Student: The target is a putative thymidylate synthase from Synechococcales: MNQRLQAESLLRVFVRGQLASFYWGQFASSLIDLGLSSDESVDVRVETNASSTRLWLTPKRGSERYVAIVHFNGSKLVCVQ

The starting nanobody, numbered sequentially, is: QVQLQESGGGLVQAGGSLRLSCAASGSFFEIHAMGWYRQAPGKQRELVAHSIDDLPTKYADSVKGRFTISRDNAKNTVYLQMNSLKPEDTAVYYCNALIEVEPNEFTFYWGQGTQVTVSS

Here is the predicted structure of the unmutated complex.
Amino acid sequence: MNQRLQAESLLRVFVRGQLASFYWGQFASSLIDLGLSSDESVDVRVETNASSTRLWLTPKRGSERYVAIVHFNGSKLVCVQ
Amino acid sequence: QVQLQESGGGLVQAGGSLRLSCAASGSFFEIHAMGWYRQAPGKQRELVAHSIDDLPTKYADSVKGRFTISRDNAKNTVYLQMNSLKPEDTAVYYCNALIEVEPNEFTFYWGQGTQVTVSS
């Protein structure tokens, strides 16, 4: 399975999960809180505060890093992937 | 540019049923979430039911087993089937949606509300 495709799929599900979580009140602080998991081939970091949440996926092999961000600017949720 | 319009409210006797509808209109890419909140006089607005993408639906404990939310994505419409209505279900019911109007930008929209009154 393509490493990029797997990472991009997890990023999309993370973004959708965080949109739902924010809709219900606030961003989730972890993949587990969103009901998500990753395999051991990727290091995962989630940073969350009241106005934004970020997911970094760093594969243990290679130099690529994948990032998704959901940010609330006071009126809109803006997503970067 | 986007509007939510509720319909289906009214007066009904306890034990009766109503079906609420909420249609989204306007220019947008995708509706990610639609749901229903209600607000009784003098109380805070509370969640009734949500339908979010492929996630399991969520219901307030007070309506579980009596209310059913459903969506028709082709019509950009969410429904709330309300059965076994009780006087304490009396409230203004609001449709709510999280909608992608511009690419990767999501905005909350609220309808103007529809009154549901359940008499004993």

Tutor: Every structure and binding outcome here is a computed prediction, not a measurement.

Student: If the binder carries L55Q and F106Y, does its binding get stronger?

Tutor: Yes, it is predicted to get much stronger, so both mutations carry forward. In CDR2, Gln55 rests against the target's Ala20, which leucine only grazed. In CDR3, Tyr106 keeps phenylalanine's packing against target Leu19 and Cys79 and its backbone hydrogen bond to Leu77, though it stops packing on Leu77. Binder Asp54 also gains a salt bridge to target Arg16. Neither mutation can be credited alone.

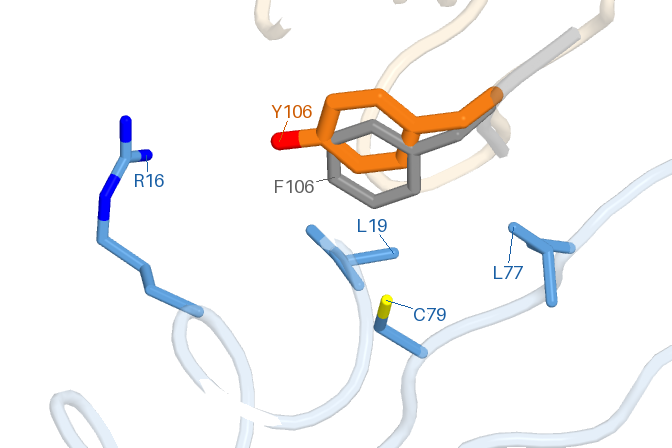
F106Y is shown near target Arg16, Leu19, Leu77 and Cys79, with the old side chain gray, the new one orange and target residues blue. Each close-up shows one of several predicted models, with close polar atoms joined by dashes; only those that persist from model to model count as bonds in the text.

Student: Would H32D with F108M be preferred over the best design so far?

Tutor: No, the pair is predicted to bind far worse and is dropped. In CDR1, Asp32 forms a salt bridge with target Arg16 but gives up histidine's packing against Arg16 and Leu19. In CDR3, Met108 finds no stable contact where phenylalanine met target Phe22, Tyr23 and Leu77. The new charge pair apparently cannot offset losing both rings.

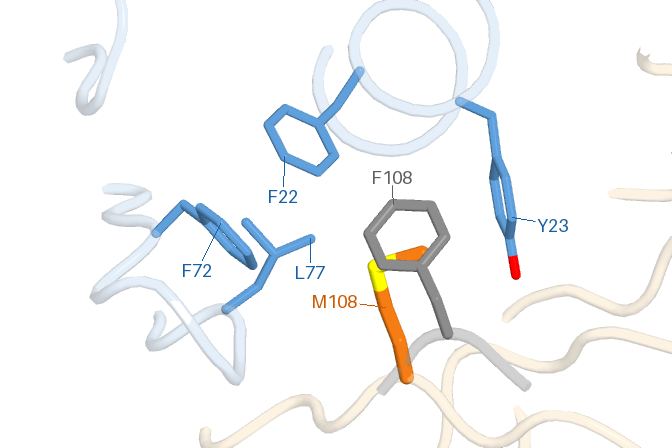
F108M is shown with target Phe22, Tyr23, Phe72 and Leu77.

Student: Are A33W and Y106S likely to make the binder stickier?

Tutor: No, likely much less sticky, and the variant cannot be placed reliably on the target. Ala33 in CDR1 sat against target Tyr23, where tryptophan may not fit, while serine removes the ring at binder position 106. Either could be responsible, and neither stays.

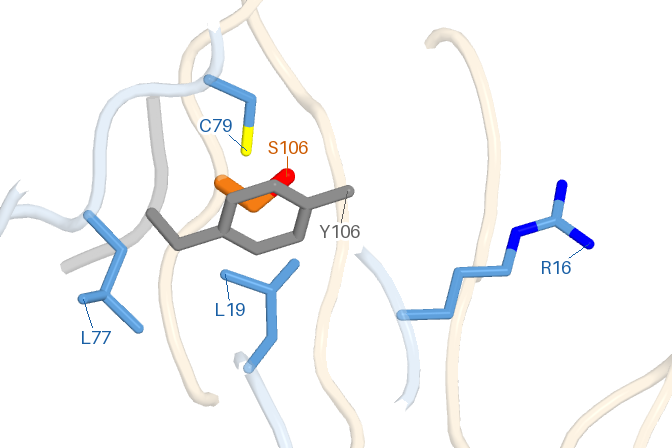
Y106S is shown with target Arg16, Leu19, Leu77 and Cys79.

Student: With E30Q and F108L, does binding strengthen?

Tutor: No, it is predicted to weaken, so we keep the earlier design. Neutral Gln30 in CDR1 loses glutamate's salt bridge to target Arg16. Binder Leu108 still meets target Tyr23 but no longer reaches Phe22 or Leu77. Both losses plausibly contribute.

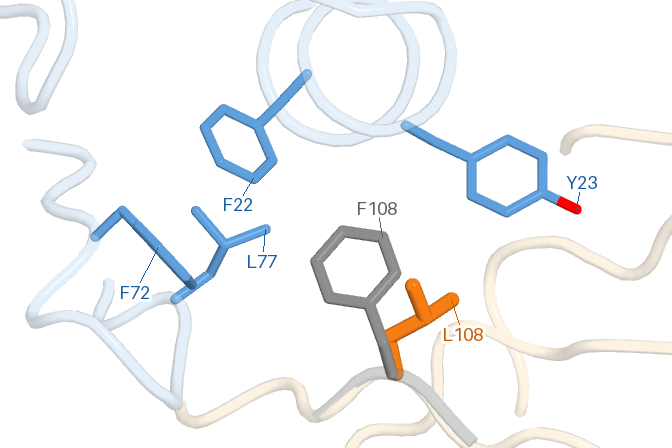
F108L is shown with target Phe22, Tyr23, Phe72 and Leu77.

Student: Would H32F be preferred for engaging the target?

Tutor: Yes, it is predicted to bind better and joins the best design so far. Binder Phe32 gives up histidine's hydrogen bond to target Arg16, but keeps the packing against Arg16 and Leu19 and adds Ala20. This helical patch seems to reward a broad nonpolar ring more than a polar contact.

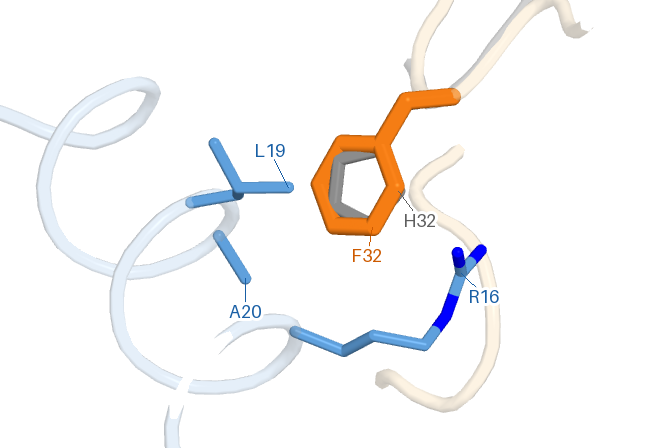
H32F is shown with target Arg16, Leu19 and Ala20.

Student: Is F32L likely to make it stickier?

Tutor: No, likely less sticky, so Phe32 stays. Leucine touches target Leu19 but misses Arg16 and Ala20, and binder Phe108 loses target Leu77. Being hydrophobic appears insufficient without the ring's reach.

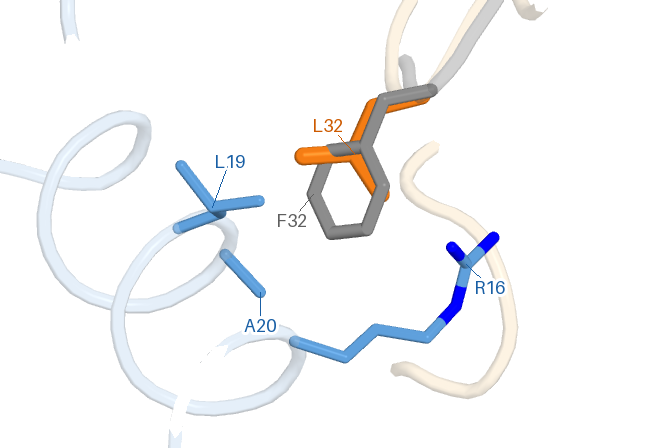
F32L is shown with target Arg16, Leu19 and Ala20.

Student: If the binder carries Y106G, does it hold more tightly?

Tutor: No, predicted binding falls sharply, and Tyr106 stays. Glycine preserves the backbone hydrogen bond to target Leu77 but has no side chain to cover Leu19 and Cys79. Binder Phe32 and Ile52 lose some packing too. The backbone pairing probably needs a side chain's support, and glycine may also loosen the loop.

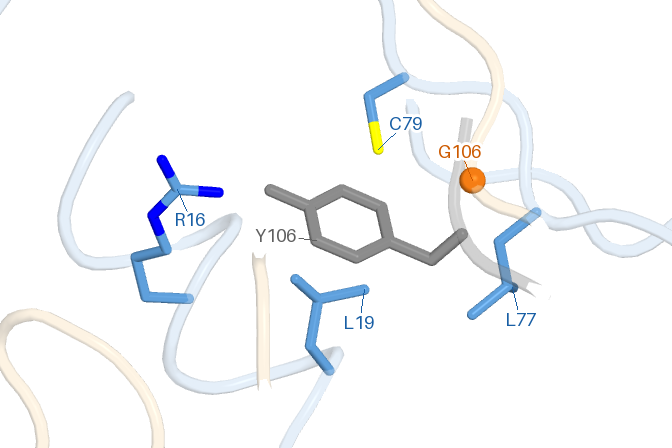
Y106G is shown with target Arg16, Leu19, Leu77 and Cys79.

Student: Would F32H with I52L beat the best design so far?

Tutor: No, the pair is predicted to bind far worse and is discarded. Binder His32 hydrogen-bonds to the target backbone at Arg16 and Ala20 but loses the packing on Ala20. In CDR2, Leu52 meets target Ala20, Tyr23 and Trp24, just as isoleucine did. Histidine has already fared worse than phenylalanine, so it probably explains part of the drop; leucine's share is unclear.

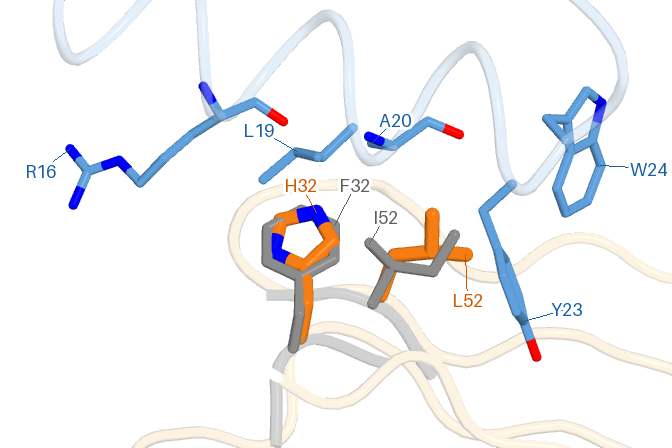
F32H and I52L are shown with target Arg16, Leu19, Ala20, Tyr23 and Trp24.

Student: Is Y106R likely to improve its grip?

Tutor: No, the predicted grip is far weaker, with no dependable bound arrangement, so we keep tyrosine. Its ring lay against target Leu19 and Cys79, a nonpolar surface that presumably suits a flexible, charged arginine poorly.

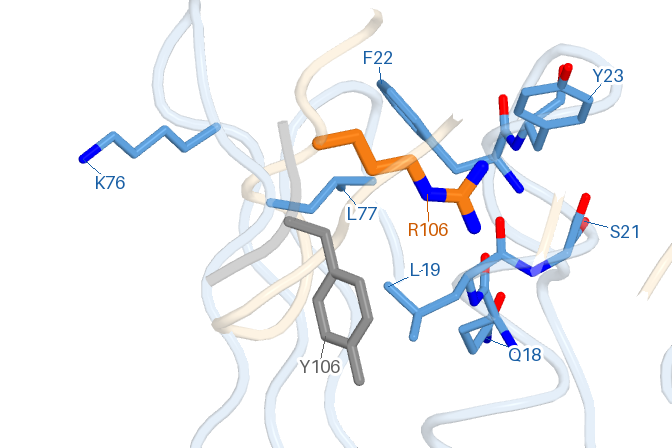
Y106R, overlaid on the earlier design's pose, is shown with target residues including Leu19, Phe22, Tyr23 and Leu77.

Student: With Q55F and T107M, does binding get stronger?

Tutor: Yes, it is predicted to strengthen, and both mutations join the best design so far. Binder Phe55 keeps glutamine's contacts with target Ala20 and Trp24 and adds Gly17, whose lack of a side chain may let a ring approach the helix. In CDR3, Met107 lies against target Lys76, which threonine only brushed. Binder Asp53 and Asp54 lose their salt bridges to target Arg16, so the pair's extra packing seems to outweigh them.

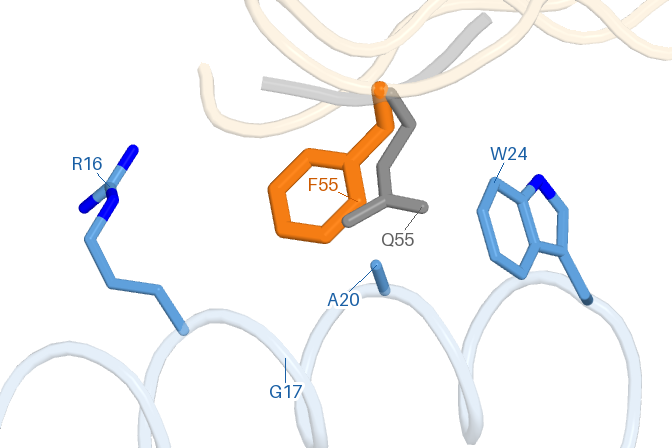
Q55F is shown with target Arg16, Gly17, Ala20 and Trp24.

Student: Would the F32S variant be preferred?

Tutor: No, it is predicted to bind much worse, so Phe32 remains. Small, polar serine makes no lasting contact where the ring covered target Arg16, Leu19 and Ala20. Binder Asp54 regains its salt bridge and His50 gains a hydrogen bond to target Trp24, but these apparently cannot compensate.

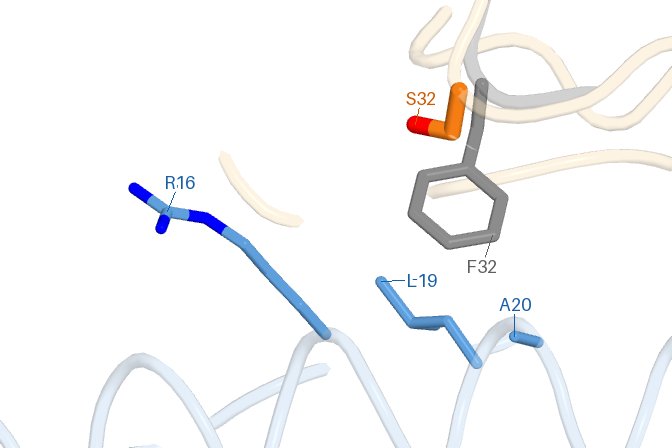
F32S is shown with target Arg16, Leu19 and Ala20.

Student: Is L98P likely to make the binder stickier?

Tutor: No, likely far less sticky, and leucine stays. Leu98 in CDR3 spans target Tyr23 in a helix and Leu77 in a strand, whereas proline reaches only Tyr23. The binder shifts, and its Phe32 and Ala33 lose packing on target Ala20 and Tyr23 respectively. Proline's constrained backbone may distort the loop.

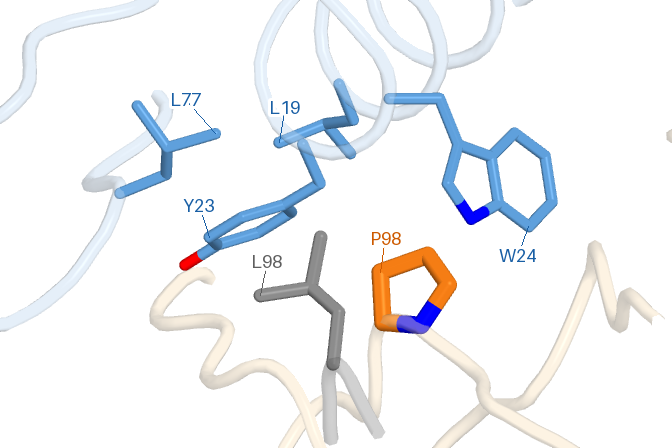
L98P is shown with target Leu19, Tyr23, Trp24 and Leu77.

Student: If the binder carries N104R, does binding increase?

Tutor: No, predicted binding stays about the same, so we keep Asn104. Both residues at this CDR3 position touch target Cys79 and hydrogen-bond with it backbone to backbone. That bond needs no particular side chain, which may explain the tolerance.

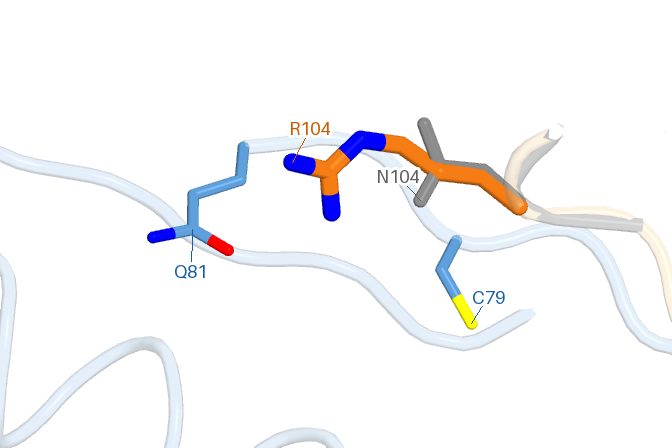
N104R is shown with target Cys79 and Gln81.

Student: Would A97W with L98I be preferred over the best design so far?

Tutor: No, the pair is predicted to bind far worse and is set aside. In CDR3, Trp97 only skims target Tyr23, as alanine did, while Ile98 keeps Tyr23 but loses Leu77. Isoleucine's different branching or tryptophan's bulk could be at fault; this round cannot separate them.

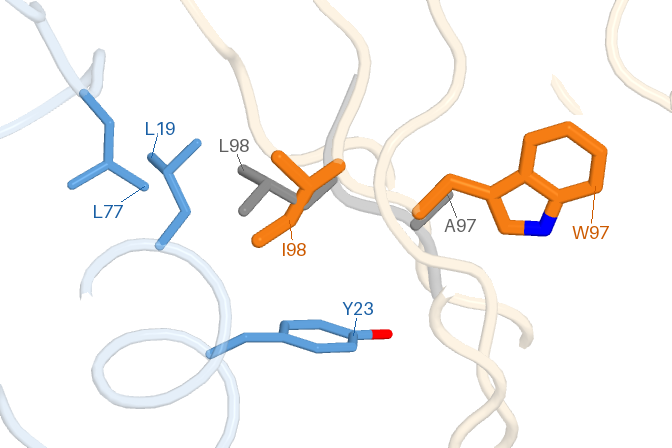
L98I and A97W are shown with target Leu19, Tyr23 and Leu77.

Student: Is L98W likely to make it stickier?

Tutor: No, likely much less sticky, so Leu98 remains. Tryptophan keeps target Tyr23 and Leu77 and adds Phe22, but binder Phe108 loses Phe22. The larger ring may crowd its neighbor, though the contacts alone hardly explain so large a drop.

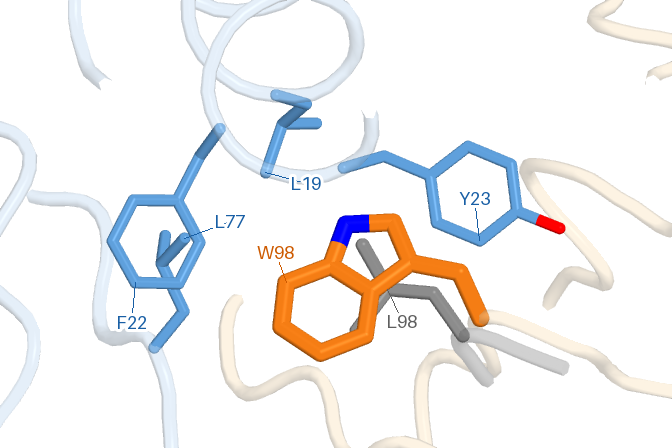
L98W is shown with target Leu19, Phe22, Tyr23 and Leu77.

Student: With L98D and Y106F, does binding strengthen?

Tutor: No, it is predicted to weaken greatly, with no trustworthy placement on the target, and neither mutation is kept. The starting binder docked with Phe106, so suspicion falls on Asp98, which would put a charge where leucine nestled against target Tyr23 and Leu77. That remains an inference, since both changed together.

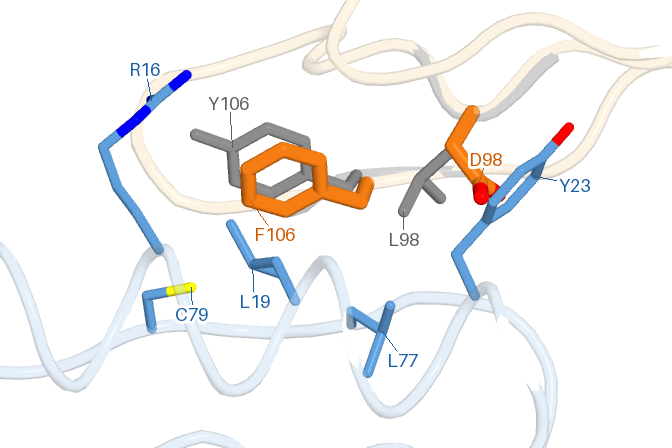
Y106F and L98D, overlaid on the earlier design's pose, are shown with target Arg16, Leu19, Tyr23, Leu77 and Cys79.

Student: Which design is best overall?

Tutor: The one carrying H32F, L55F, F106Y and T107M relative to the start: QVQLQESGGGLVQAGGSLRLSCAASGSFFEIFAMGWYRQAPGKQRELVAHSIDDFPTKYADSVKGRFTISRDNAKNTVYLQMNSLKPEDTAVYYCNALIEVEPNEYMFYWGQGTQVTVSS

It is predicted to bind far better than the starting nanobody, with a confidently modelled interface.

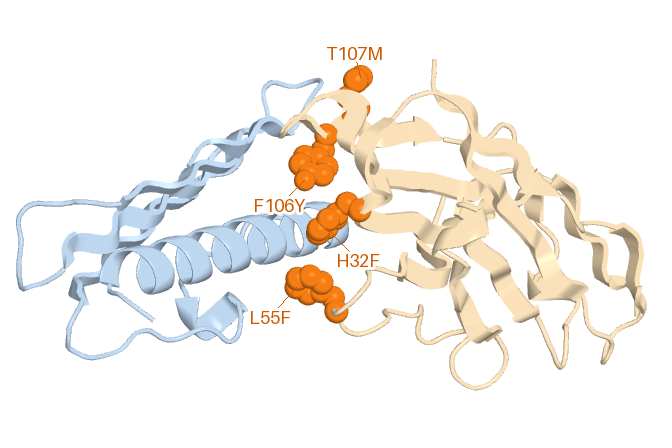
The final complex is shown with the target pale blue, the binder pale orange and side chains that differ from the start as orange spheres.

Student: What does this target want from a binder?

Tutor: The predictions favor well-fitted nonpolar side chains across its helical face and neighboring strand. The clearest preferences are binder Phe32 over target Arg16, Leu19 and Ala20, Leu98 between target Tyr23 and Leu77, and a ring at binder position 106, here tyrosine, against target Leu19 and Cys79.

Paired mutations give less certain support for binder Phe108 against target Phe22, Tyr23 and Leu77, Phe55 beside target Gly17, Ala20 and Trp24, and Met107 along target Lys76. The best design also retains CDR3's backbone bonds to target Leu77 and Cys79, and salt bridges from binder Glu30 to target Arg16 and binder Glu105 to target Lys76. Binder position 104 accepts asparagine or arginine.

The predictions disfavor shrinking the rings at binder positions 32 and 106, putting charge on the nonpolar patches, and placing proline or a bulky tryptophan at position 98. Extra hydrogen bonds or salt bridges appear to be poor compensation for lost packing.